# A nanobody against an Nmd3 N-terminal domain-containing protein

The target was an Nmd3 N-terminal domain-containing protein from Noviherbaspirillum, possibly represented by a single domain, and the binder was a nanobody. All structures and binding effects described here were computed, not measured.

Target sequence: MKSVHPSSPSVQPGRHLEILDEPPHDAQRDAEKTASPAVCTECGAVYSEGHWQWTSAPSHAMQIRCPACRRTAEGRAAAYVTISGQFAQDYTGQVEQMVRDVEHREKSAHPLRRVMAIEPQDGGLDVATTDVRLAHVICDALMDAYDGKLNVDYDEGERVVRVKLLV

Starting nanobody: QVQLVESGGGLVQPGGSLRLSCAASGISSFYFFAGWYRQAPGKQRELVARSLFSISTDYADSVKGRFTISRDNDKSTVYLQMNSLKPEDTAVYYCNIIDTDEDTLGAESSWGQGTQVTVSS

The predicted pose of the binder on its target:
Amino acid sequence: MKSVHPSSPSVQPGRHLEILDEPPHDAQRDAEKTASPAVCTECGAVYSEGHWQWTSAPSHAMQIRCPACRRTAEGRAAAYVTISGQFAQDYTGQVEQMVRDVEHREKSAHPLRRVMAIEPQDGGLDVATTDVRLAHVICDALMDAYDGKLNVDYDEGERVVRVKLLV
Amino acid sequence: QVQLVESGGGLVQPGGSLRLSCAASGISSFYFFAGWYRQAPGKQRELVARSLFSISTDYADSVKGRFTISRDNDKSTVYLQMNSLKPEDTAVYYCNIIDTDEDTLGAESSWGQGTQVTVSS
Repeated sequence: MKSVHPSSPSVQPGRHLEILDEPPHDAQRDAEKTASPAVCTECGAVYSEGHWQWTSAPSHAMQIRCPACRRTAEGRAAAYVTISGQFAQDYTGQVEQMVRDVEHREKSAHPLRRVMAIEPQDGGLDVATTDVRLAHVICDALMDAYDGKLNVDYDEGERVVRVKLLV
Repeated sequence: QVQLVESGGGLVQPGGSLRLSCAASGISSFYFFAGWYRQAPGKQRELVARSLFSISTDYADSVKGRFTISRDNDKSTVYLQMNSLKPEDTAVYYCNIIDTDEDTLGAESSWGQGTQVTVSS
């Protein structure tokens, strides 16, 4: 019946969809632990002692692209924060500056916590981050400063956290 | 590898109380979502309570004022305090934690096996 299908094969969008419980060939690469020591060839962050840090790379460090640079290059955020409301509309620049200030502080201690994009929208900003933990700190800072309402959702299919923050 | 173990379920009379615990192992030192879901026979799994970051909680309307979610991050444990229990609270209760995979930065969901809560006289 549905041969489908798939078929046609070479032109095969359905093939990877049909075995969702058994990951495709690339899943082995995604599941591998990060080599230690490693250095990111794009940003210079060094992985050693179980974490990424800003330090000089050892001469024998494996050269890789860190997860944050990979997500940025691929446009695959781990979290999206939609910041809206009357304050966000009236003081968009102040909100954006706070997001950037939080990123700056977090990235100093945690090299892979980055803002991928900040895009103006009607009445606010959309923020994409490489790491949910940065989105968390951003939301904490905005809630502490501007008393807002928070809604958070987790998209299991895409493994993405989506936050709506009304200020 | 993250593993979640629920405990604290059991049989209780209407109006009684139970405290569920969800002990997490293999989790990073920081997790940002923790929640309780339940599934009664013949029904879909539904949200009961979810702690969202450190700053927000979300409760099903049917349990507001009776149930309280809390965390003890030092023990990597999530709790659900259930007071004023009713027969319609009878279900298997599941713990859910979302944490970051340090190798990919992806948000990864983990579930427990469930603990039975039965409310009957």

Numbering runs sequentially along each chain, without an antibody scheme. The starting design touched the target with all three binding loops. In CDR1 and CDR2, Phe30, Phe32 and Phe53 covered the target helix bearing Val132, Arg133 and His136, along with neighboring strands. In CDR3, Ile98 lay against target Tyr154, Leu105 reached target Pro67 and Ala68, and Glu102 and Glu108 paired with target arginines.

Each variant was made from the incumbent, the best design so far, and compared with it. All mutations were in the nanobody.

## 1. Phe53Gln and Glu108Asp

Phe53 filled a largely hydrophobic site formed by target Val132, His136, Cys139, Leu150, Val152 and Val163, while Glu108 made a salt bridge to target Arg159. Predicted affinity was about the same, and the incumbent stayed. Gln53 kept only His136, and Asp108 preserved the bridge. As the pose shifted, binder Tyr31 settled against the target helix, perhaps offsetting the lost packing.

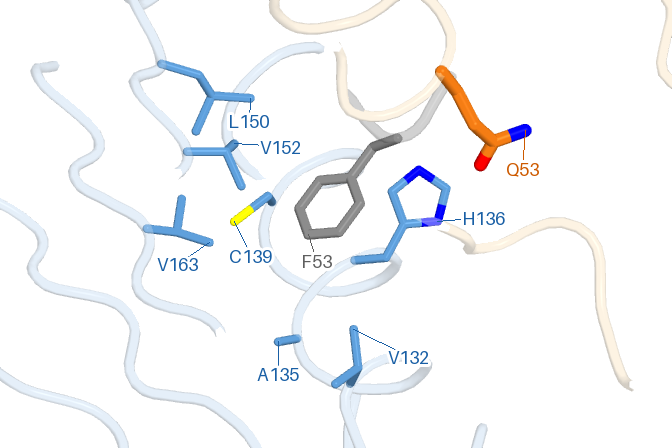
Phe53Gln near target Val132, His136 and Val152, with the old side chain gray, the new one orange and target residues blue. Dashes in these pictures mark polar contacts in a single prediction; the description keeps to bonds found in a majority of the models.

## 2. Glu102Gln, Asp103Leu and Gly106Tyr

In CDR3, Glu102 paired with target Arg133, Asp103 hydrogen-bonded to target Thr34, and Gly106 grazed target Arg71. The variant was predicted to bind far worse. Tyr106 gained a hydrogen bond to target Arg159, but binder Glu108 lost its bridge to that arginine, and the polar bonds of positions 102 and 103 disappeared. Those combined losses probably outweighed the gain.

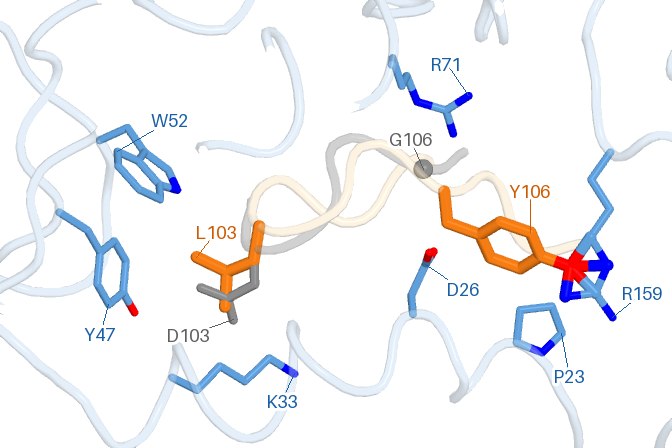
Asp103Leu and Gly106Tyr with target Lys33, Tyr47, Arg71 and Arg159.

## 3. Leu52Ile, Ile98Val and Glu108Thr

Leu52 rested on target Val152, Ile98 on target Tyr154, and Glu108 on target Arg159. This combination scored below the incumbent. Ile52 and Val98 kept their partners, but Thr108 made no lasting contact, and binder Asp103 let go of target Lys33 and Thr34. The missing polar interactions seemed a likelier cause than the conservative hydrophobic swaps.

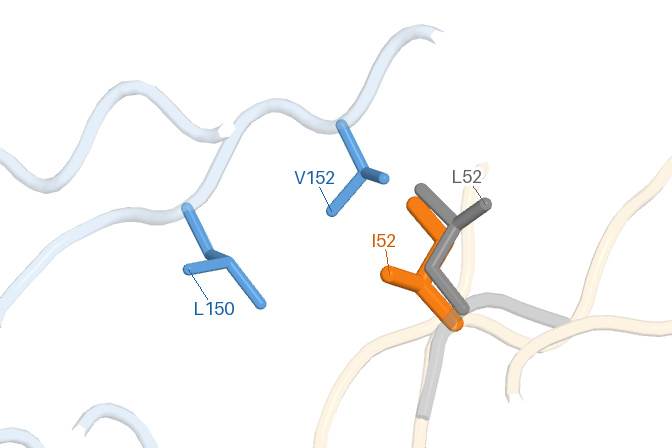
Leu52Ile beside target Leu150 and Val152.

## 4. Asp103Arg and Ala107Gln

Asp103 lay against target Lys33 and bonded to Thr34, while Ala107 met target Tyr154 through packing and a backbone hydrogen bond. The pair was computed to be highly unfavorable, and no reliable binding mode emerged. Placing a positive charge beside a lysine may have contributed, although the mutations could not be separated.

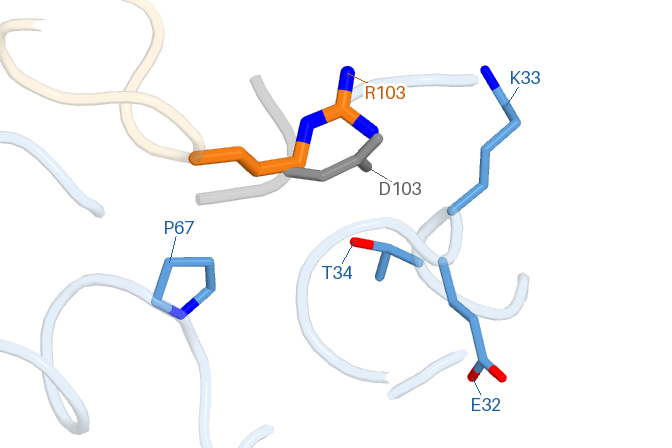
Asp103Arg laid onto the earlier pose, near target Glu32, Lys33 and Thr34.

## 5. Phe32Gln and Leu105Ile

Phe32 covered target Val132 and Val161, and Leu105 nestled among target Pro67, Ala68, Leu112 and Thr130. Predicted affinity was much lower, and the nanobody could not be placed with confidence. Glutamine was probably a poor partner for the valines, and isoleucine, which branches closer to the backbone, may not have fitted leucine's site.

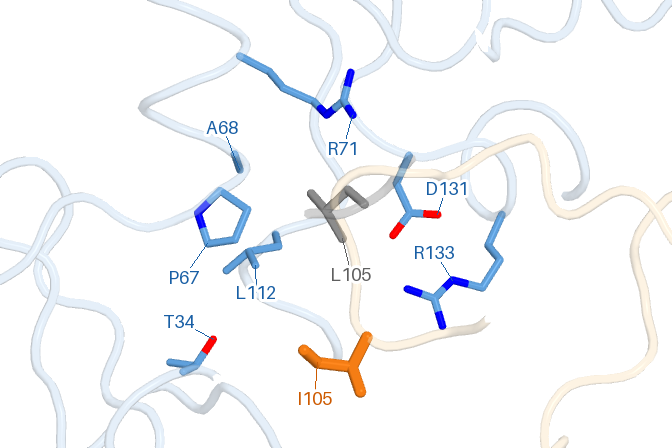
Leu105Ile laid onto the earlier pose, among target Pro67, Ala68, Arg71 and Leu112.

## 6. Phe32Thr and Glu102Asp

This variant replaced the same valine-covering phenylalanine and shortened the acid paired with target Arg133. It scored far below the incumbent, again without a dependable pose. Aspartate retained the charge, so suspicion fell mainly on the missing ring at position 32, though reduced reach at 102 could also have mattered.

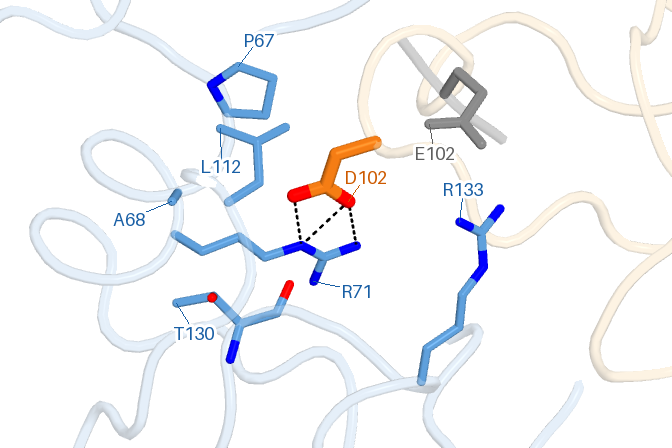
Glu102Asp with target Leu112, Thr130 and Arg133.

## 7. Phe30Tyr and Phe53Leu

Phe30 lay across target Arg133 and His136, and Phe53 occupied the adjoining hydrophobic site. The variant was predicted to bind better and became the incumbent. The nanobody adopted a different pose, in which Tyr30 still lay on Arg133 and now hydrogen-bonded to His136, while Leu53 touched His136 and Val152. The added hydroxyl may have helped, as may the smaller side chain's freedom to settle differently.

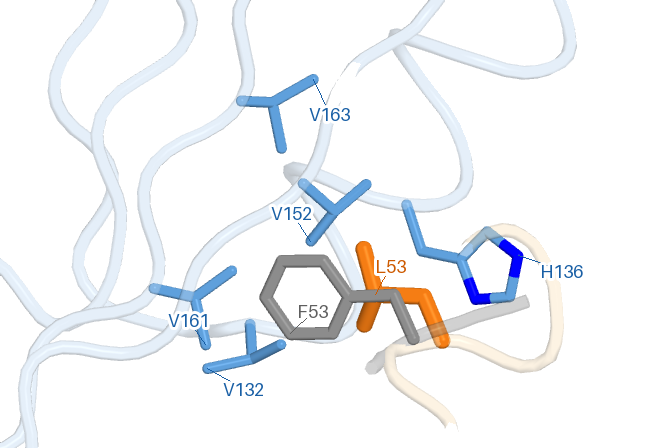
Phe53Leu near target His136 and Val152, with the old binder laid onto the new pose.

## 8. Asp58Asn and Ile98Asp

Asp58 in CDR2 sat close to the like charge of target Asp153, and Ile98 leaned on target Tyr154. Together the mutations were predicted to be very harmful, and the pose became uncertain. Any relief of repulsion was probably overwhelmed by putting a carboxylate against an aromatic ring, where it would be costly to strip of water.

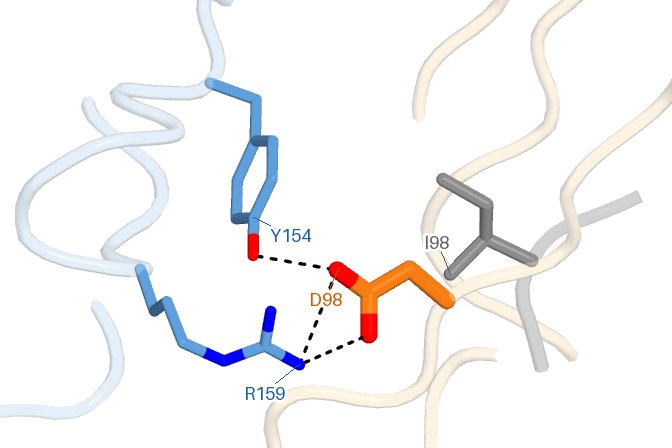
Ile98Asp with target Tyr154 and Arg159.

## 9. Tyr30Gln and Thr100Ala

Tyr30 engaged target Arg133 and His136, whereas Thr100 only brushed target Asp131 and Arg133. The variant was predicted to bind much worse, and its placement was unreliable. Since threonine had contributed little contact, losing the tyrosine's flat surface along the helix was the more plausible cause.

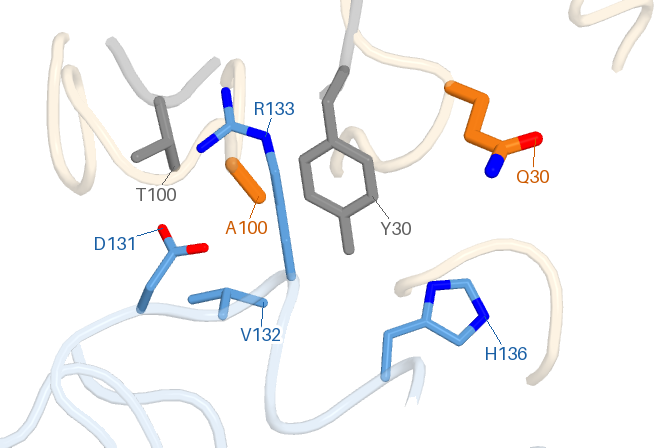
Tyr30Gln and Thr100Ala laid onto the earlier pose, by target Asp131, Arg133 and His136.

## 10. Gly106Glu and Ala107Phe

These small CDR3 residues made only glancing contact, Gly106 with target Asp30 and Ala107 with target Arg159. Predicted affinity was higher, and both mutations were carried forward. In a shifted pose, Phe107 packed among target Ala78, Val132, Tyr154 and Arg159, and its backbone bonded to Arg159. Glu106 merely skimmed target Arg71, suggesting that the ring supplied most of the gain by filling unused space.

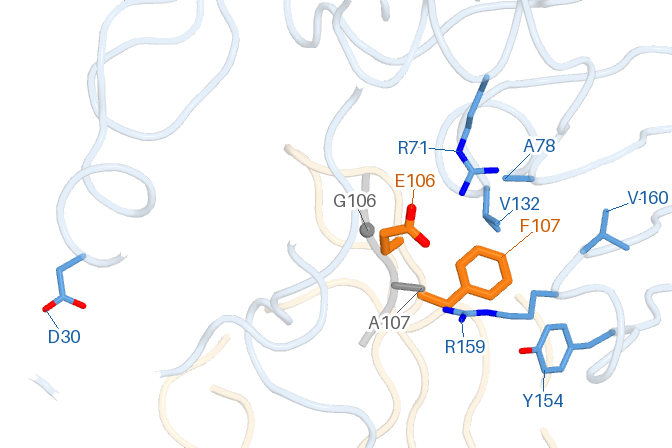
Gly106Glu and Ala107Phe with target Arg71, Ala78, Val132, Tyr154 and Arg159.

## 11. Leu53Ser and Asp103Leu

Leu53 touched target His136 and Val152. Asp103 by now lay against target Tyr47, His51 and Trp52, bonding to Trp52 through both backbone and side chain. The variant scored well below the incumbent. Ser53 scarcely reached His136, Leu103 kept the backbone bond but not the side-chain one, and binder Tyr30 and Phe32 lost packing as the pose moved. Either mutation could have loosened the fit.

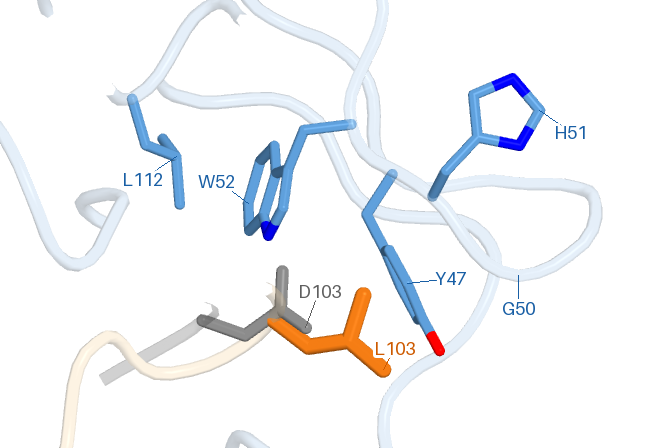
Asp103Leu beside target Tyr47, His51 and Trp52.

## 12. Leu52Lys and Ser109Asn

Leu52 lay along the target strand from Val152 to Tyr154, and Ser109 had no persistent partner. The pair was computed to be unfavorable. Lys52 bonded to the backbone of Val152, and Asn109 to target Glu156. However, Lys52 covered less of the strand, and binder Arg50 lost its salt bridge to target Asp153, apparently a poor exchange.

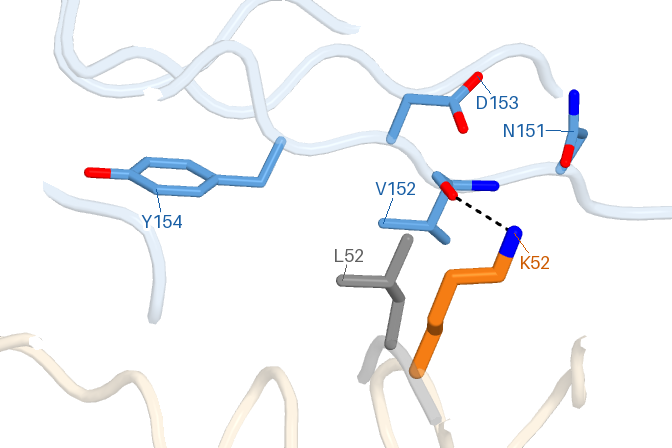
Leu52Lys along target Val152, Asp153 and Tyr154.

## 13. Phe107Leu and Ser110Arg

Phe107 sat among target Ala78, Val132, Tyr154 and Arg159, while Ser110 had no stable contact. The variant was predicted to bind worse. Arg110 found no partner either, Leu107 retained only Val132 and Tyr154, and binder Phe32 and Phe33 slipped off Tyr154. Although binder Glu106 gained bridges to target Arg71 and Arg76, they did not seem to replace the aromatic packing.

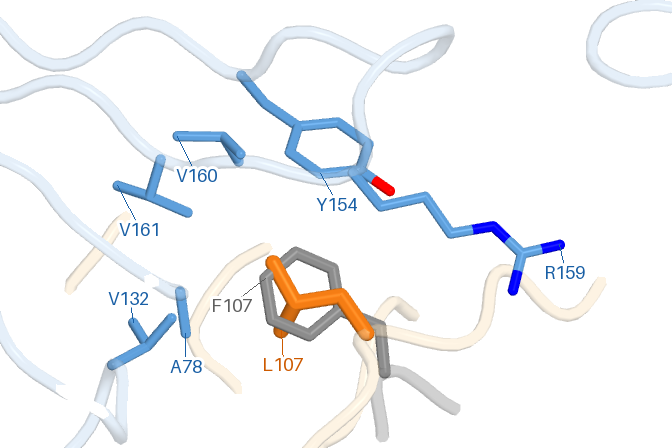
Phe107Leu among target Ala78, Val132, Tyr154 and Arg159.

## 14. Leu53Gly and Ser56Leu

Both CDR2 residues touched target Val152, and Leu53 also reached target His136. Predicted affinity was far lower. Leu56 spread along target Leu150 to Val152, but Gly53 hardly met His136, and binder Leu52 lost target Asp153 and Tyr154. As with serine, too small a residue at 53 may have left the loop poorly seated.

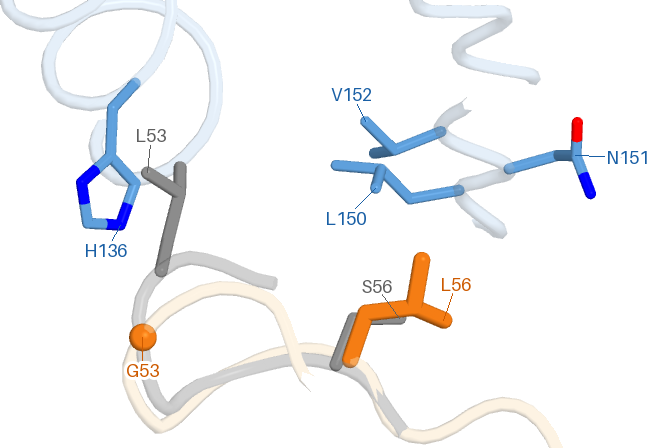
Leu53Gly and Ser56Leu near target His136, Leu150 and Val152, with the old binder laid onto the new pose.

## 15. Leu52Ile, Asp99Thr and Thr100Gln

Leu52 followed target Val152 to Tyr154, Asp99 formed a salt bridge with target Arg133, and the backbone of Thr100 bonded to that arginine. The combination was predicted to be helpful and became the incumbent. Thr99 gave up the bridge, but the longer Gln100 bonded to the backbone of target Thr130 and Val132 and rested on Asp131. Ile52 kept its partners, while binder Ile55 and Ser56 made new contacts with Val152. The backbone bonds plausibly drove the gain; Leu52Ile had also appeared in the lower-scoring third variant, so its own contribution was unclear.

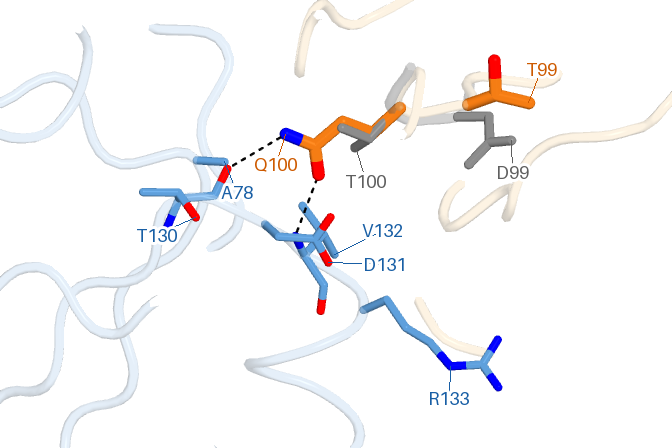
Asp99Thr and Thr100Gln beside target Thr130, Asp131, Val132 and Arg133.

## 16. Ile52Tyr and Leu105Phe

Ile52 lined target Val152 to Tyr154, and Leu105 fitted among target Pro67, Ala68, Arg71, Leu112 and Asp131. The variant was predicted to bind far worse. Phe105 kept those neighbors and added target Thr130, but Tyr52 traded Asp153 and Tyr154 for target Val132. Binder Arg50, Leu53 and Ile55 also lost contacts with the strand, suggesting that the added bulk displaced CDR2.

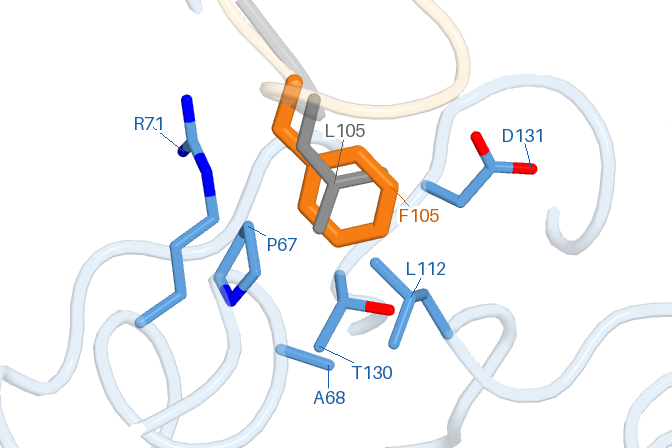
Leu105Phe among target Pro67, Ala68, Arg71, Leu112 and Thr130.

## 17. Ser56Thr and Glu102Phe

Ser56 bonded to the backbone of target Val152, and Glu102 engaged target His110 and Arg113. The mutations were predicted to be essentially harmless, and the incumbent was retained. Thr56 preserved its hydrogen bond, whereas Phe102 only grazed target Leu112 and Arg113. A new salt bridge between binder Glu106 and target Arg71 may have compensated.

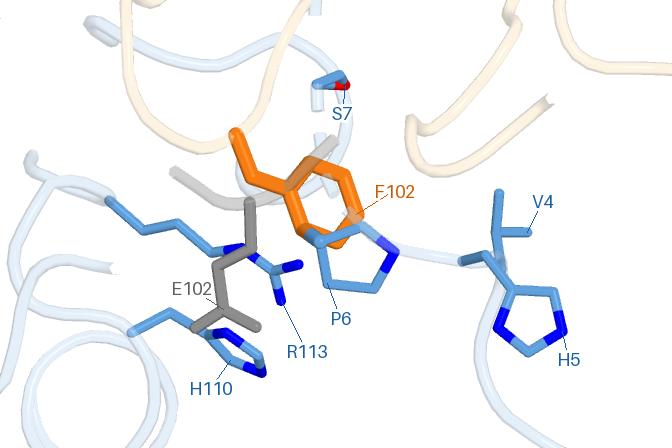
Glu102Phe near target His110 and Arg113.

## The resulting design

Variant 15 was the best overall, carrying Phe30Tyr, Leu52Ile, Phe53Leu, Asp99Thr, Thr100Gln, Gly106Glu and Ala107Phe. It was predicted to bind far better than the starting design, with a confidently modelled interface.

Final nanobody: QVQLVESGGGLVQPGGSLRLSCAASGISSYYFFAGWYRQAPGKQRELVARSILSISTDYADSVKGRFTISRDNDKSTVYLQMNSLKPEDTAVYYCNIITQDEDTLEFESSWGQGTQVTVSS

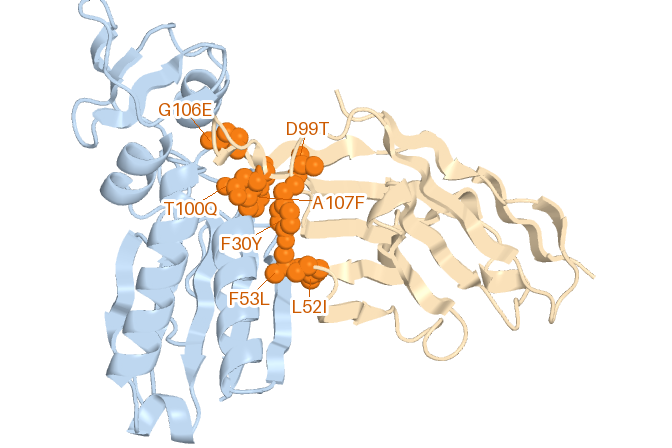
The final complex, with the target pale blue, the binder pale orange and side chains that differ from the start as orange spheres.

## What the predictions favor

Because mutations came in groups, these preferences are inferences. The predictions favored hydrophobic cover over target Val132 and Tyr154, supplied by phenylalanines at binder positions 32 and 107, with Ile98 alongside. Tyrosine at binder position 30 suited target Arg133 and His136. Along the target's Val152 strand, they favored leucine or isoleucine at binder position 52, and at 53 a side chain long enough to reach target His136. Leucine at 105 remained the preferred fit beside target Pro67 and Ala68.

The favored polar contacts often involved target backbone: binder Gln100 with Thr130 and Val132, binder Asp103 with Trp52, and a hydroxyl at binder position 56 with Val152. Binder Arg50 complemented target Asp153, whereas the salt bridges at binder positions 99 and 102 could be given up in some combinations.

The changes to avoid, on these predictions, were polar replacements for the rings at binder positions 30 and 32, a charge at 98, lysine or tyrosine at 52, very small residues at 53, and loss of the aspartate at 103. New contacts were seldom enough when they came at the expense of the existing fit along the target's helix and strands.